# Substitutions in a helical minibinder against a Photobacterium CBM-cenC domain

A phenylalanine stands out from a β-strand of this target, with isoleucines and a leucine nearby and charged loops around them. The protein is a CBM-cenC domain-containing protein from Photobacterium, and the sequence may be just one domain of it.

Target: MSNNLILNGCFTNGFSSWGGDDFSILADPVEGNYAHHNDISGLLFQILECGNTIKKNEHYQLTIKARSEKVDKMEPVLLINAGNNEFNIPCDNPDSHQLNSNWQELKFNFSIEEIEPKITGASIILKNFSDITNISLIKL

Starting binder: MSLIEKALEFLEEVFEEGKDVDDEEIAKALKELAQYFFKYRDKNEDAKKIFNEAMEFEYDIYEEDEVDPKELKNFVKDARKVYEEIKKEQQ

Here is the predicted structure of the unmutated complex.
């Protein structure tokens, strides 16, 4: 049970599976391809594949490499679809993750509580970064 | 022609013209709709509704293997209306 729920997390296939405005793919000699945020206010998101989605009463860890001189921390959100509604799940400890001009490996934990309608979909929402790559989401 | 326009036209052909296509093609078009409306969710309540309904229909196709064609047809009509509204606001 160590399958990565994120597709194309290294941007080797451009922005395939990703949505968002005002991003470019650039190359770093060490980290490889990365998404560069041309405007800090935009969102980068991925709608997870339907058969490999988030389940209630489970724990997940999002791992990201990111950097920014313009913002000092990011707060990823896990969006859950259930019963024709959506619910935003914030990460467990956002204040412990700081960005700077150097590539940082960040880990964000999500705990999915019991909810009445079954979960029918999930998405990852990323904002407040300059550069990002090596994105994975694993069930713990 | 944009991916969202192609997806809407495909779904309209399937449900208004009665074309017989694979469920996977329908699900792919629904995901394209969800992808488009995702970024308008916070600014447009109709877009949020379309996004949530597209996600539910996609799930029903993959996991329940059954979707009411009349409900999906009505959804596609609603999605077209909201898409045209959003396009008009951007022009």
């Amino acid at each position: 049970m160590s399958n990565n729920l994120i597709l194309n997390g290294c941007f080797t296939n451009g922005f395939s599976s990703w949505g968002g405005d005002d991003f470019s793919i650039l190359a770093d000699p060490v980290e490889g391809n990365y998404a560069h945020h041309n405007d800090i206010s935009g969102l980068l998101f991925q709608i997870l594949e339907c058969g490999n989605t988030i389940k209630k009463n489970e724990h997940y860890q999002l791992t990201i490499k990111a950097r920014s001189e313009k913002v000092d921390k990011m707060e990823p959100v896990l969006l859950i679809n259930a019963g024709n509604n959506e619910f935003n799940i914030p990460c467990d400890n956002p204040d412990s993750h700081q960005l700077n001009s150097n590539w940082q490996e960040l880990k964000f934990n999500f705990s999915i509580e019991e909810i009445e309608p079954k979960i029918t979909g999930a998405s990852i929402i990323l904002k407040n970064f300059s550069d990002i790559t090596n994105i994975s989401l694993i069930k713990l | 022609m944009s991916l969202i326009e192609k997806a809407l036209e495909f779904l309209e052909e399937v449900f208004e013209e009665g074309k017989d296509v694979d469920d996977e093609e329908i699900a792919k078009a629904l995901k394209e709709l969800a992808q488009y409306f995702f970024k308008y969710r916070d600014k447009n309540e109709d877009a949020k509704k379309i996004f949530n309904e597209a996600m539910e229909f996609e799930y029903d196709i993959y996991e329940e293997d059954e979707v009411d064609p009349k409900e999906l047809k009505n959804f596609v009509k609603d999605a077209r209306k909201v898409y045209e509204e959003i396009k008009k606001e951007q022009q």

The 91-residue minibinder meets this surface, around target Phe45, with its second and third helices. Every structure and outcome here is computed, with each verdict resting on a predicted complex and none on an experiment. Each round makes substitutions in the incumbent, the best binder so far, and is compared with it.

## Round 1: Lys31Pro/Met55Ile

Binder Lys31, in helix 2, lies against target Ile47 and forms a salt bridge with Glu49. Met55, in helix 3, covers target Ile47, Asn81 and Gly121. Predicted binding is unchanged, and the starting design stays. Pro31 makes no lasting contact, while Ile55 rests on target Asn81 and Thr120. The lysine's salt bridge appears dispensable in this combination.

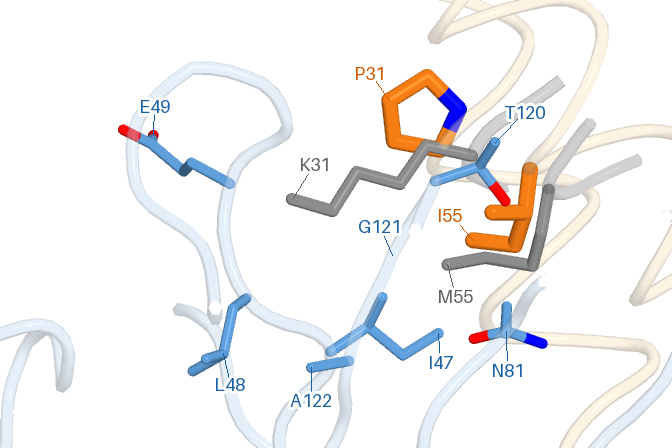
Met55Ile and Lys31Pro near target Ile47, Glu49, Asn81 and Thr120, with old side chains gray, new ones orange and target residues blue. Throughout, dashed lines are the polar contacts of just the one model drawn; the text counts only contacts that most of the models share.

## Round 2: Phe38Leu/Glu56Tyr

Phe38, in helix 2, sits among target Phe45, Ile47, Leu79, Ser123 and Ile125. Glu56, in helix 3, touches target Asn84 and hydrogen-bonds to Thr120. The result is a large predicted loss. The binder docks differently: Leu38 leaves the surface, and Tyr56 meets target Leu43, Phe45 and the Asp21 backbone. The new aromatic ring may favor a competing, poorer arrangement.

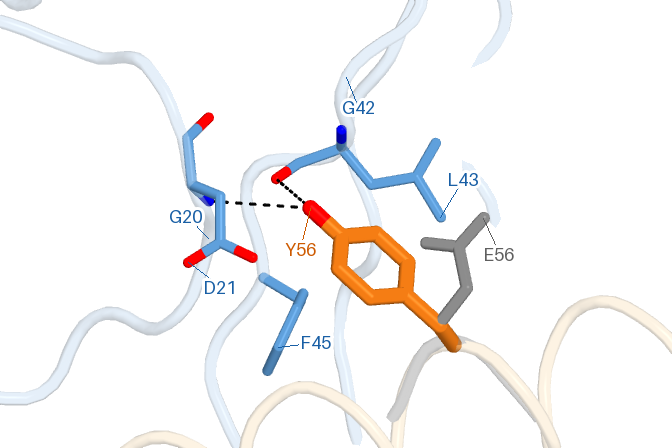
Glu56Tyr near target Asp21, Leu43 and Phe45, with the old binder laid onto the new pose.

## Round 3: Met55Asn/Glu56Gln

Met55 spans target Ile47, Asn81 and Gly121, and Glu56 bonds to target Thr120. With amides at both positions, the modelled interaction gets weaker. Asn55 hydrogen-bonds to target Asn81, but Gln56 only grazes Gly83 and Thr120. One polar bond probably cannot repay the loss of nonpolar cover and of the glutamate's bond.

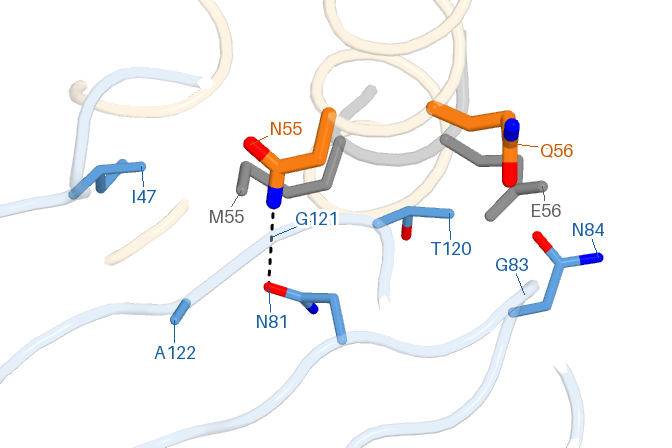
Met55Asn and Glu56Gln beside target Ile47, Asn81, Gly83 and Thr120.

## Round 4: Gln35Leu/Asn52Glu

Gln35, in helix 2, touches target Phe45 and bonds to the Trp18 backbone. Asn52, in helix 3, bonds to target Asn81 beside Asn84 and Asn85. The variant is predicted to bind far worse. Leu35 contacts target Phe45 and Ile47 but has no polar group for the backbone, and Glu52 lands against target Glu86. Lost hydrogen bonds and repulsion between acids could both contribute.

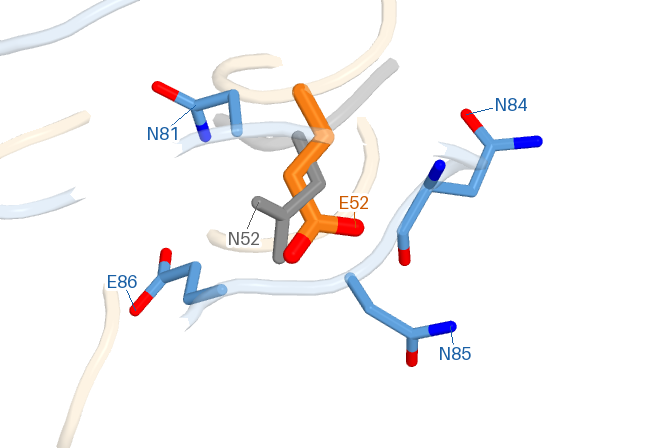
Asn52Glu among target Asn81, Asn84, Asn85 and Glu86.

## Round 5: Phe38Lys/Glu56Ile

Phe38 occupies the hydrophobic patch around target Phe45 and Ile47, while Glu56 bonds to target Thr120. Replacing them is predicted to be severely damaging. The binder finds no reliable placement, so there are no new contacts to read. Burying a charge in that patch would be costly, though isoleucine also gives up the glutamate's hydrogen bond.

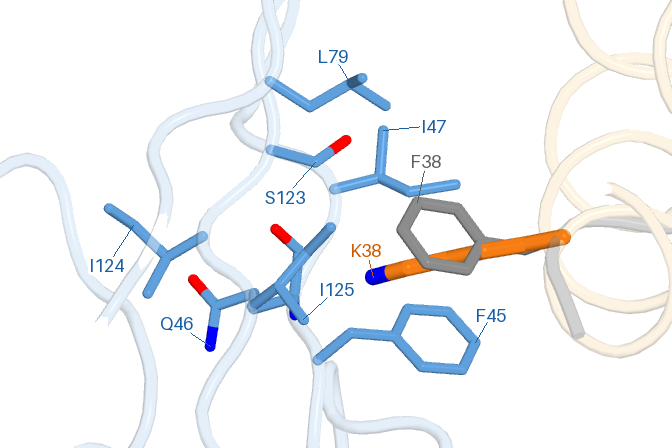
Phe38Lys near target Phe45, Ile47, Leu79 and Ile125, with the variant laid onto the earlier design's pose.

## Round 6: Lys39His/Lys48Arg

Lys39, in helix 2, pairs with target Asp21, and Lys48, in helix 3, leans on target Glu86. Both substitutions together are predicted to be tolerated, without displacing the incumbent. His39 hydrogen-bonds to target Asp21, and Arg48 forms a salt bridge with Glu86. Each acid keeps a suitable partner, which may explain why little changes.

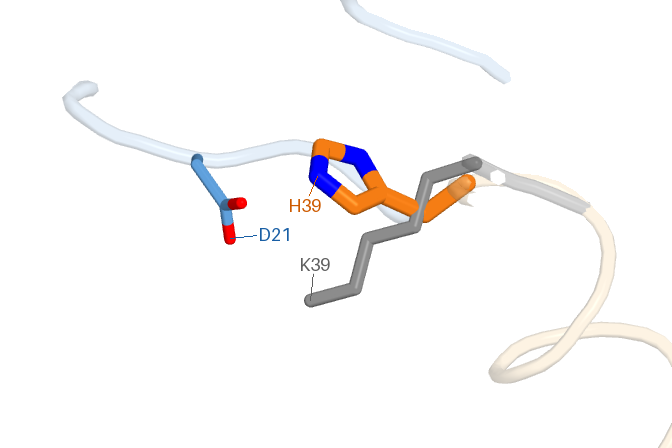
Lys39His beside target Asp21.

## Round 7: Phe38Ile/Tyr59Glu

Phe38 reaches across the hydrophobic patch, and Tyr59, in helix 3, rests on target Lys118 and Thr120. Predicted binding is reduced. Ile38 retains only target Phe45. Glu59 pairs with target Lys118, but binder Glu64 loses its own salt bridge to that lysine. The β-branched isoleucine may fill the patch poorly, while the new ion pair merely replaces an old one.

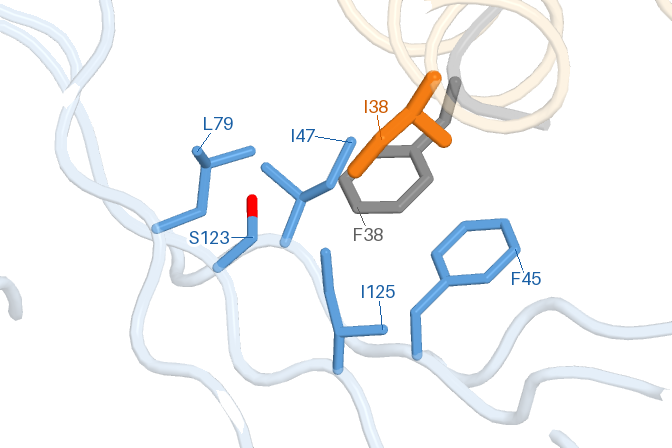
Phe38Ile facing target Phe45, Ile47, Leu79 and Ile125.

## Round 8: Asn52Lys/Met55Ile

Asn52 bonds to target Asn81, which Met55 also touches along with Ile47 and Gly121. The modelled interaction is about as strong as before, so the incumbent stays. Lys52 bonds to the backbone of target Asn84 and lies against Glu86, while Ile55 keeps Asn81. A base seems to suit this neighborhood better than the acid of round 4, although the accompanying substitutions differ.

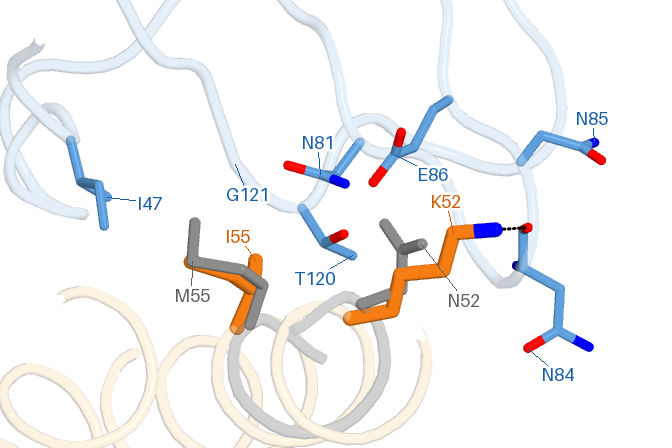
Met55Ile and Asn52Lys near target Ile47, Asn81, Asn84 and Glu86.

## Round 9: Lys39Ser/Tyr59Lys

Lys39 holds the salt bridge to target Asp21, and Tyr59 covers target Lys118 and Thr120. A large predicted loss follows. Ser39 only brushes target Phe45, Lys59 keeps just Thr120, and binder Glu64 parts from target Lys118. Serine is probably too short to reach the aspartate, and a lysine may be unwelcome near the target's own.

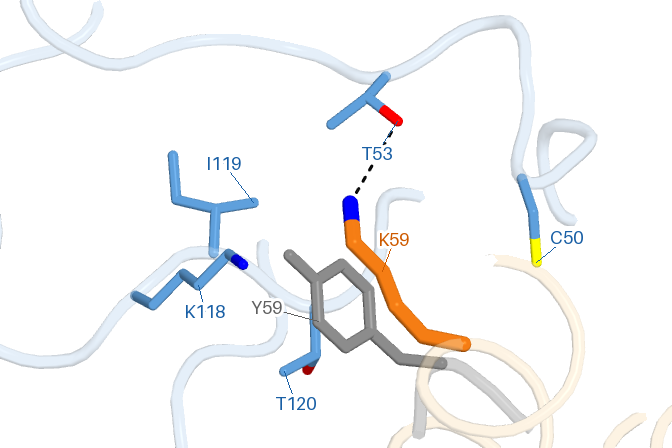
Tyr59Lys near target Lys118, Ile119 and Thr120.

## Round 10: Phe38Leu/Tyr59Asp

Phe38 contacts the hydrophobic strand residues, and Tyr59 lies on target Lys118 and Thr120. Predicted binding holds level, and neither substitution is kept. Leu38 touches target Phe45, Ile47 and Ile125, more of the patch than isoleucine managed, and Asp59 pairs with target Lys118. Leucine can apparently serve here, which casts suspicion on Glu56Tyr in round 2.

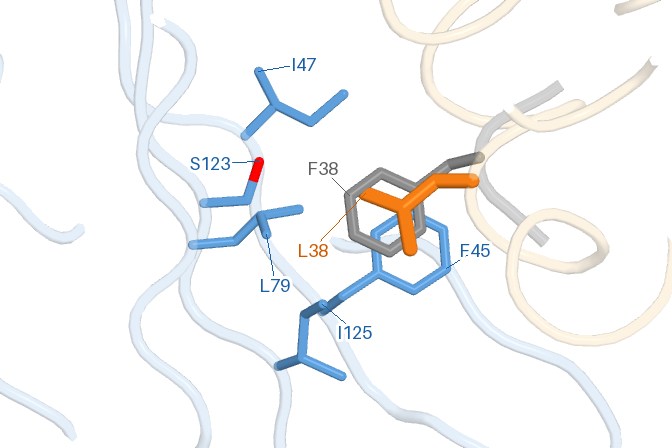
Phe38Leu facing target Phe45, Ile47, Leu79 and Ile125.

## Round 11: Gln35Tyr/Phe38Leu

Gln35 bonds to the backbone of target Trp18 and shares target Phe45 with Phe38, a helical turn away. This pair brings a predicted gain and enters the incumbent. Tyr35 lies across target Trp18, Gly19, Phe45, Gln46 and Ile47, hydrogen-bonding to the backbones of Ser17 and Ile47. Leu38 sits as in round 10. The tyrosine's mix of broad packing and polar anchoring is the likely source, though it is never tested without the leucine.

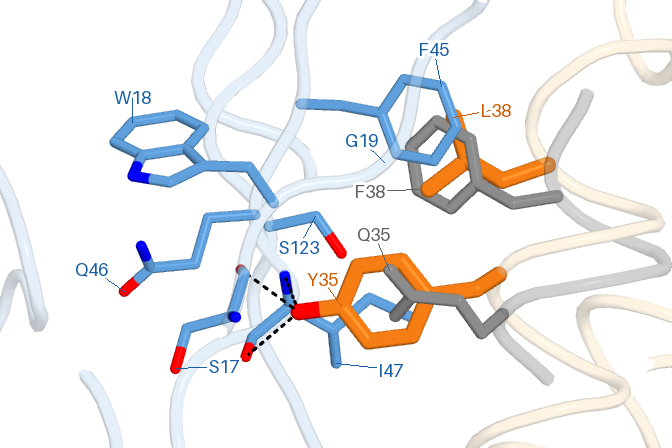
Gln35Tyr and Phe38Leu against target Ser17, Trp18, Phe45 and Ile47.

## Round 12: Lys31Thr/Glu32Asn

Lys31 pairs with target Glu49, whereas its helix 2 neighbor Glu32 has no regular partner on the target. The modelled interaction becomes far weaker, and no trustworthy docking emerges. The salt bridge alone is an inadequate explanation, since Pro31 gave it up in round 1 without predicted harm. The contacts leave the cause open.

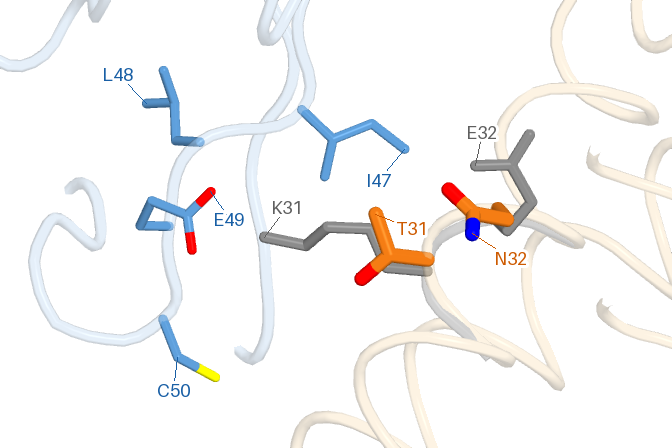
Lys31Thr and Glu32Asn near target Ile47 and Glu49, with the variant laid onto the earlier design's pose.

## Round 13: Ala34Gly/Tyr59Asp

Ala34, in helix 2, just reaches target Ile47, and Tyr59 rests on target Lys118 and Thr120. The combination is predicted to be very damaging. Gly34 still skims target Ile47. Asp59 keeps target Thr120 and bonds to the target's Asn52 instead of Lys118, while binder Leu38, Met55 and Tyr62 each lose some packing. Because Asp59 was tolerated in round 10, glycine loosening the helix is plausible, but the background also differs.

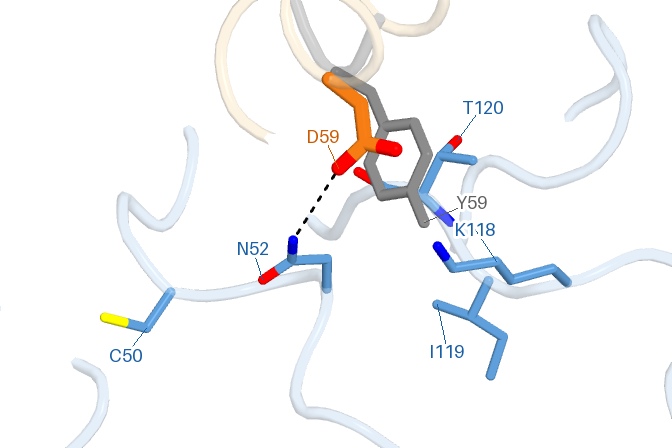
Tyr59Asp near target Asn52, Lys118 and Thr120.

## Round 14: Ala34Leu/Tyr35Phe

Ala34 lightly contacts target Ile47, and Tyr35 bonds to the backbones of target Ser17 and Ile47. This variant is predicted to bind worse. Leu34 now packs against target Ile47, and Phe35 retains most of the ring contacts, but the backbone bonds disappear. That suggests the tyrosine's hydroxyl matters, although crowding by leucine cannot be excluded.

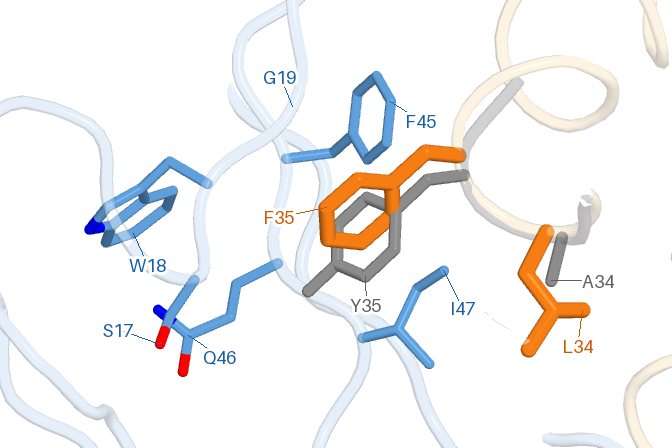
Tyr35Phe and Ala34Leu beside target Ser17, Trp18, Phe45 and Ile47.

## Round 15: Phe51Tyr/Tyr59Thr

Phe51, in helix 3, sits on target Leu79, and Tyr59 on target Lys118 and Thr120. The outcome is a predicted loss. Tyr51 hydrogen-bonds to target Asn81 and Thr59 to the Thr120 backbone. However, binder Glu56 loses its bond to target Thr120, and binder Asp42 comes near target Glu86. The new bonds may cost more in rearrangement than they return.

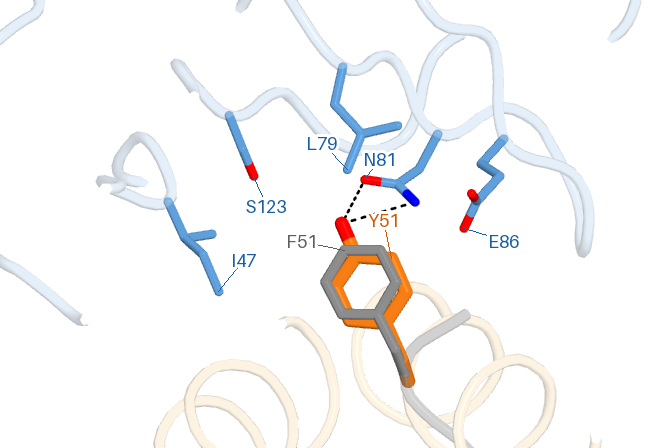
Phe51Tyr among target Leu79, Asn81 and Glu86.

## Round 16: Asn52Arg/Glu58Gln

Binder Asn52 bonds to target Asn81 and touches Glu86, while Glu58, in helix 3, has no consistent target contact. Predicted binding is unchanged, as is the incumbent. Arg52 lies against target Asn84, and Gln58 against target Cys50. As in round 8, binder position 52 seems able to trade its bond for a long basic side chain.

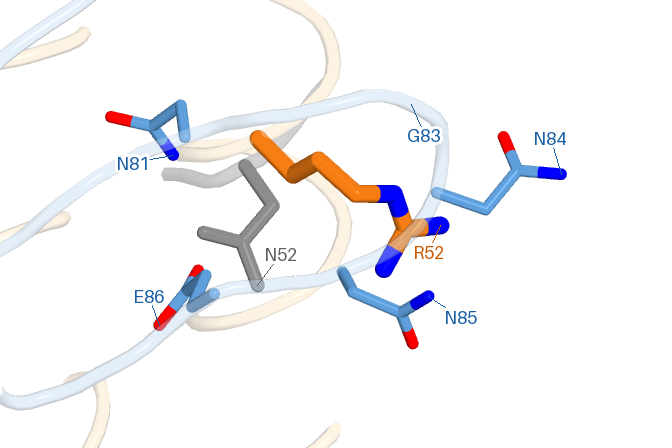
Asn52Arg beside target Asn81, Asn84 and Glu86.

## Round 17: Leu38Met/Phe51Leu

Leu38 touches target Phe45, Ile47 and Ile125, and Phe51 touches target Leu79. The exchange is predicted to be tolerated and is not carried forward. Met38 keeps target Phe45 and Ile47, while Leu51 drops out of contact. Covering those two strand residues may matter more than reaching Ile125 or Leu79.

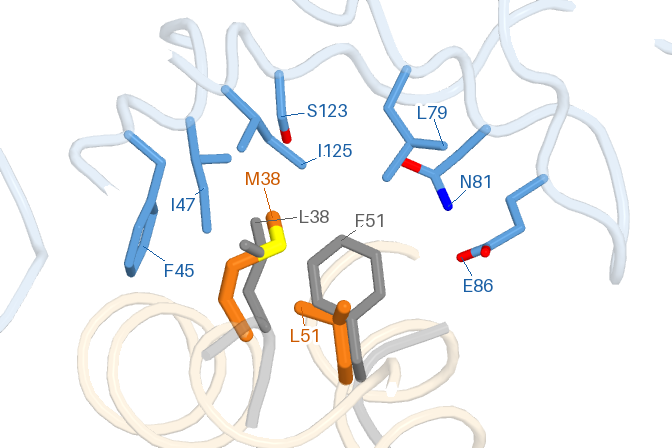
Leu38Met and Phe51Leu facing target Phe45, Ile47, Leu79 and Ile125.

## Round 18: Phe15Leu/Lys31Arg

Phe15, in helix 1, has no stable contact with the target, and Lys31 pairs with target Glu49. Predicted binding is improved, and both substitutions join the incumbent. Arg31 keeps the salt bridge, packs against target Ile47 and Glu49, and bonds to the backbones of Ile47 and Leu48. Its guanidinium group can serve several acceptors at once, which probably explains the gain. Leu15 remains off the interface, though an indirect effect is possible.

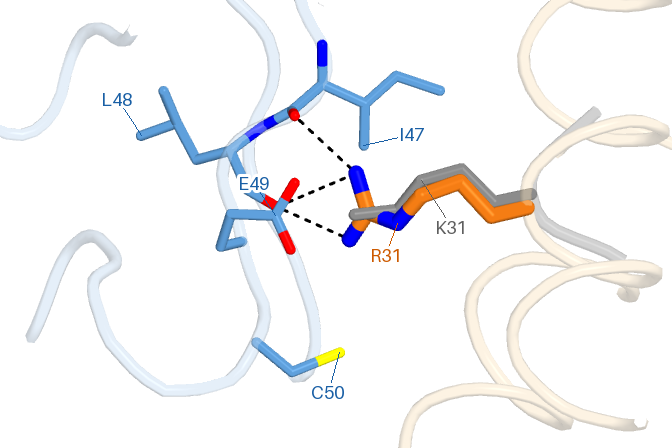
Lys31Arg beside target Ile47, Leu48 and Glu49.

## Round 19: Arg31Thr/Glu63Arg

Arg31 engages target Glu49 and the adjoining backbone, while Glu63, in helix 3, makes no sustained contact. The modelled interaction gets much weaker, and the incumbent stands. The binder shifts, with Thr31 only skirting the surface and Arg63 bonding to the backbone of target Thr120. Binder Tyr35 loses its bonds to target Ser17 and Ile47. Removing one anchor may dislodge the next, or Arg63 may draw the binder aside.

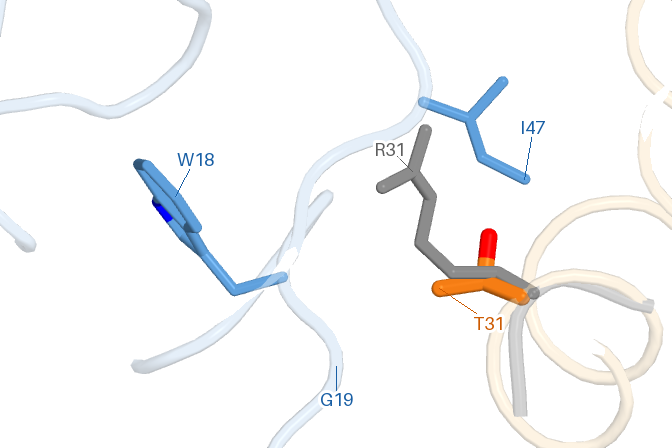
Arg31Thr near target Trp18, Gly19 and Ile47, with the old binder laid onto the new pose.

## The final design and what the target favors

The best design is that of round 18, carrying Phe15Leu/Lys31Arg/Gln35Tyr/Phe38Leu. It is predicted to bind far better than the start, with a confidently modelled interface.

Final binder: MSLIEKALEFLEEVLEEGKDVDDEEIAKALRELAYYFLKYRDKNEDAKKIFNEAMEFEYDIYEEDEVDPKELKNFVKDARKVYEEIKKEQQ

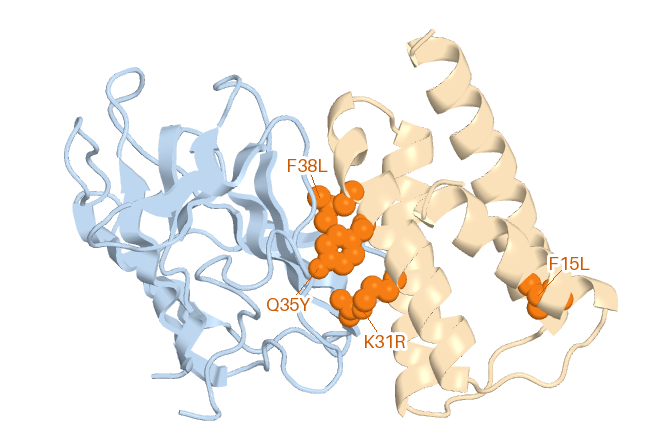
The whole final complex, with the target pale blue, the binder pale orange and side chains that differ from the start as orange spheres.

The predictions favor a helix 2 that covers target Phe45 and Ile47 while bonding to nearby backbone. That means arginine at binder position 31, facing target Glu49, and tyrosine at 35, anchored to target Ser17 and Ile47. Position 38 suits leucine, methionine or phenylalanine, and position 39 a donor such as lysine or histidine that reaches target Asp21.

Along helix 3, they favor a base at binder position 48, joining Arg41 at target Glu86, asparagine or a base at 52, and methionine or isoleucine at 55. Glu56 is best kept, since every variant replacing it shows a predicted loss. Tyrosine is the safest choice at 59, over target Lys118 and Thr120.

The predictions argue against threonine at binder position 31, glycine at 34, losing hydrogen bonds at 35, lysine or isoleucine at 38, serine at 39, an acid at 52 and lysine at 59. Each warning comes from paired substitutions, so the blame on any single residue remains provisional.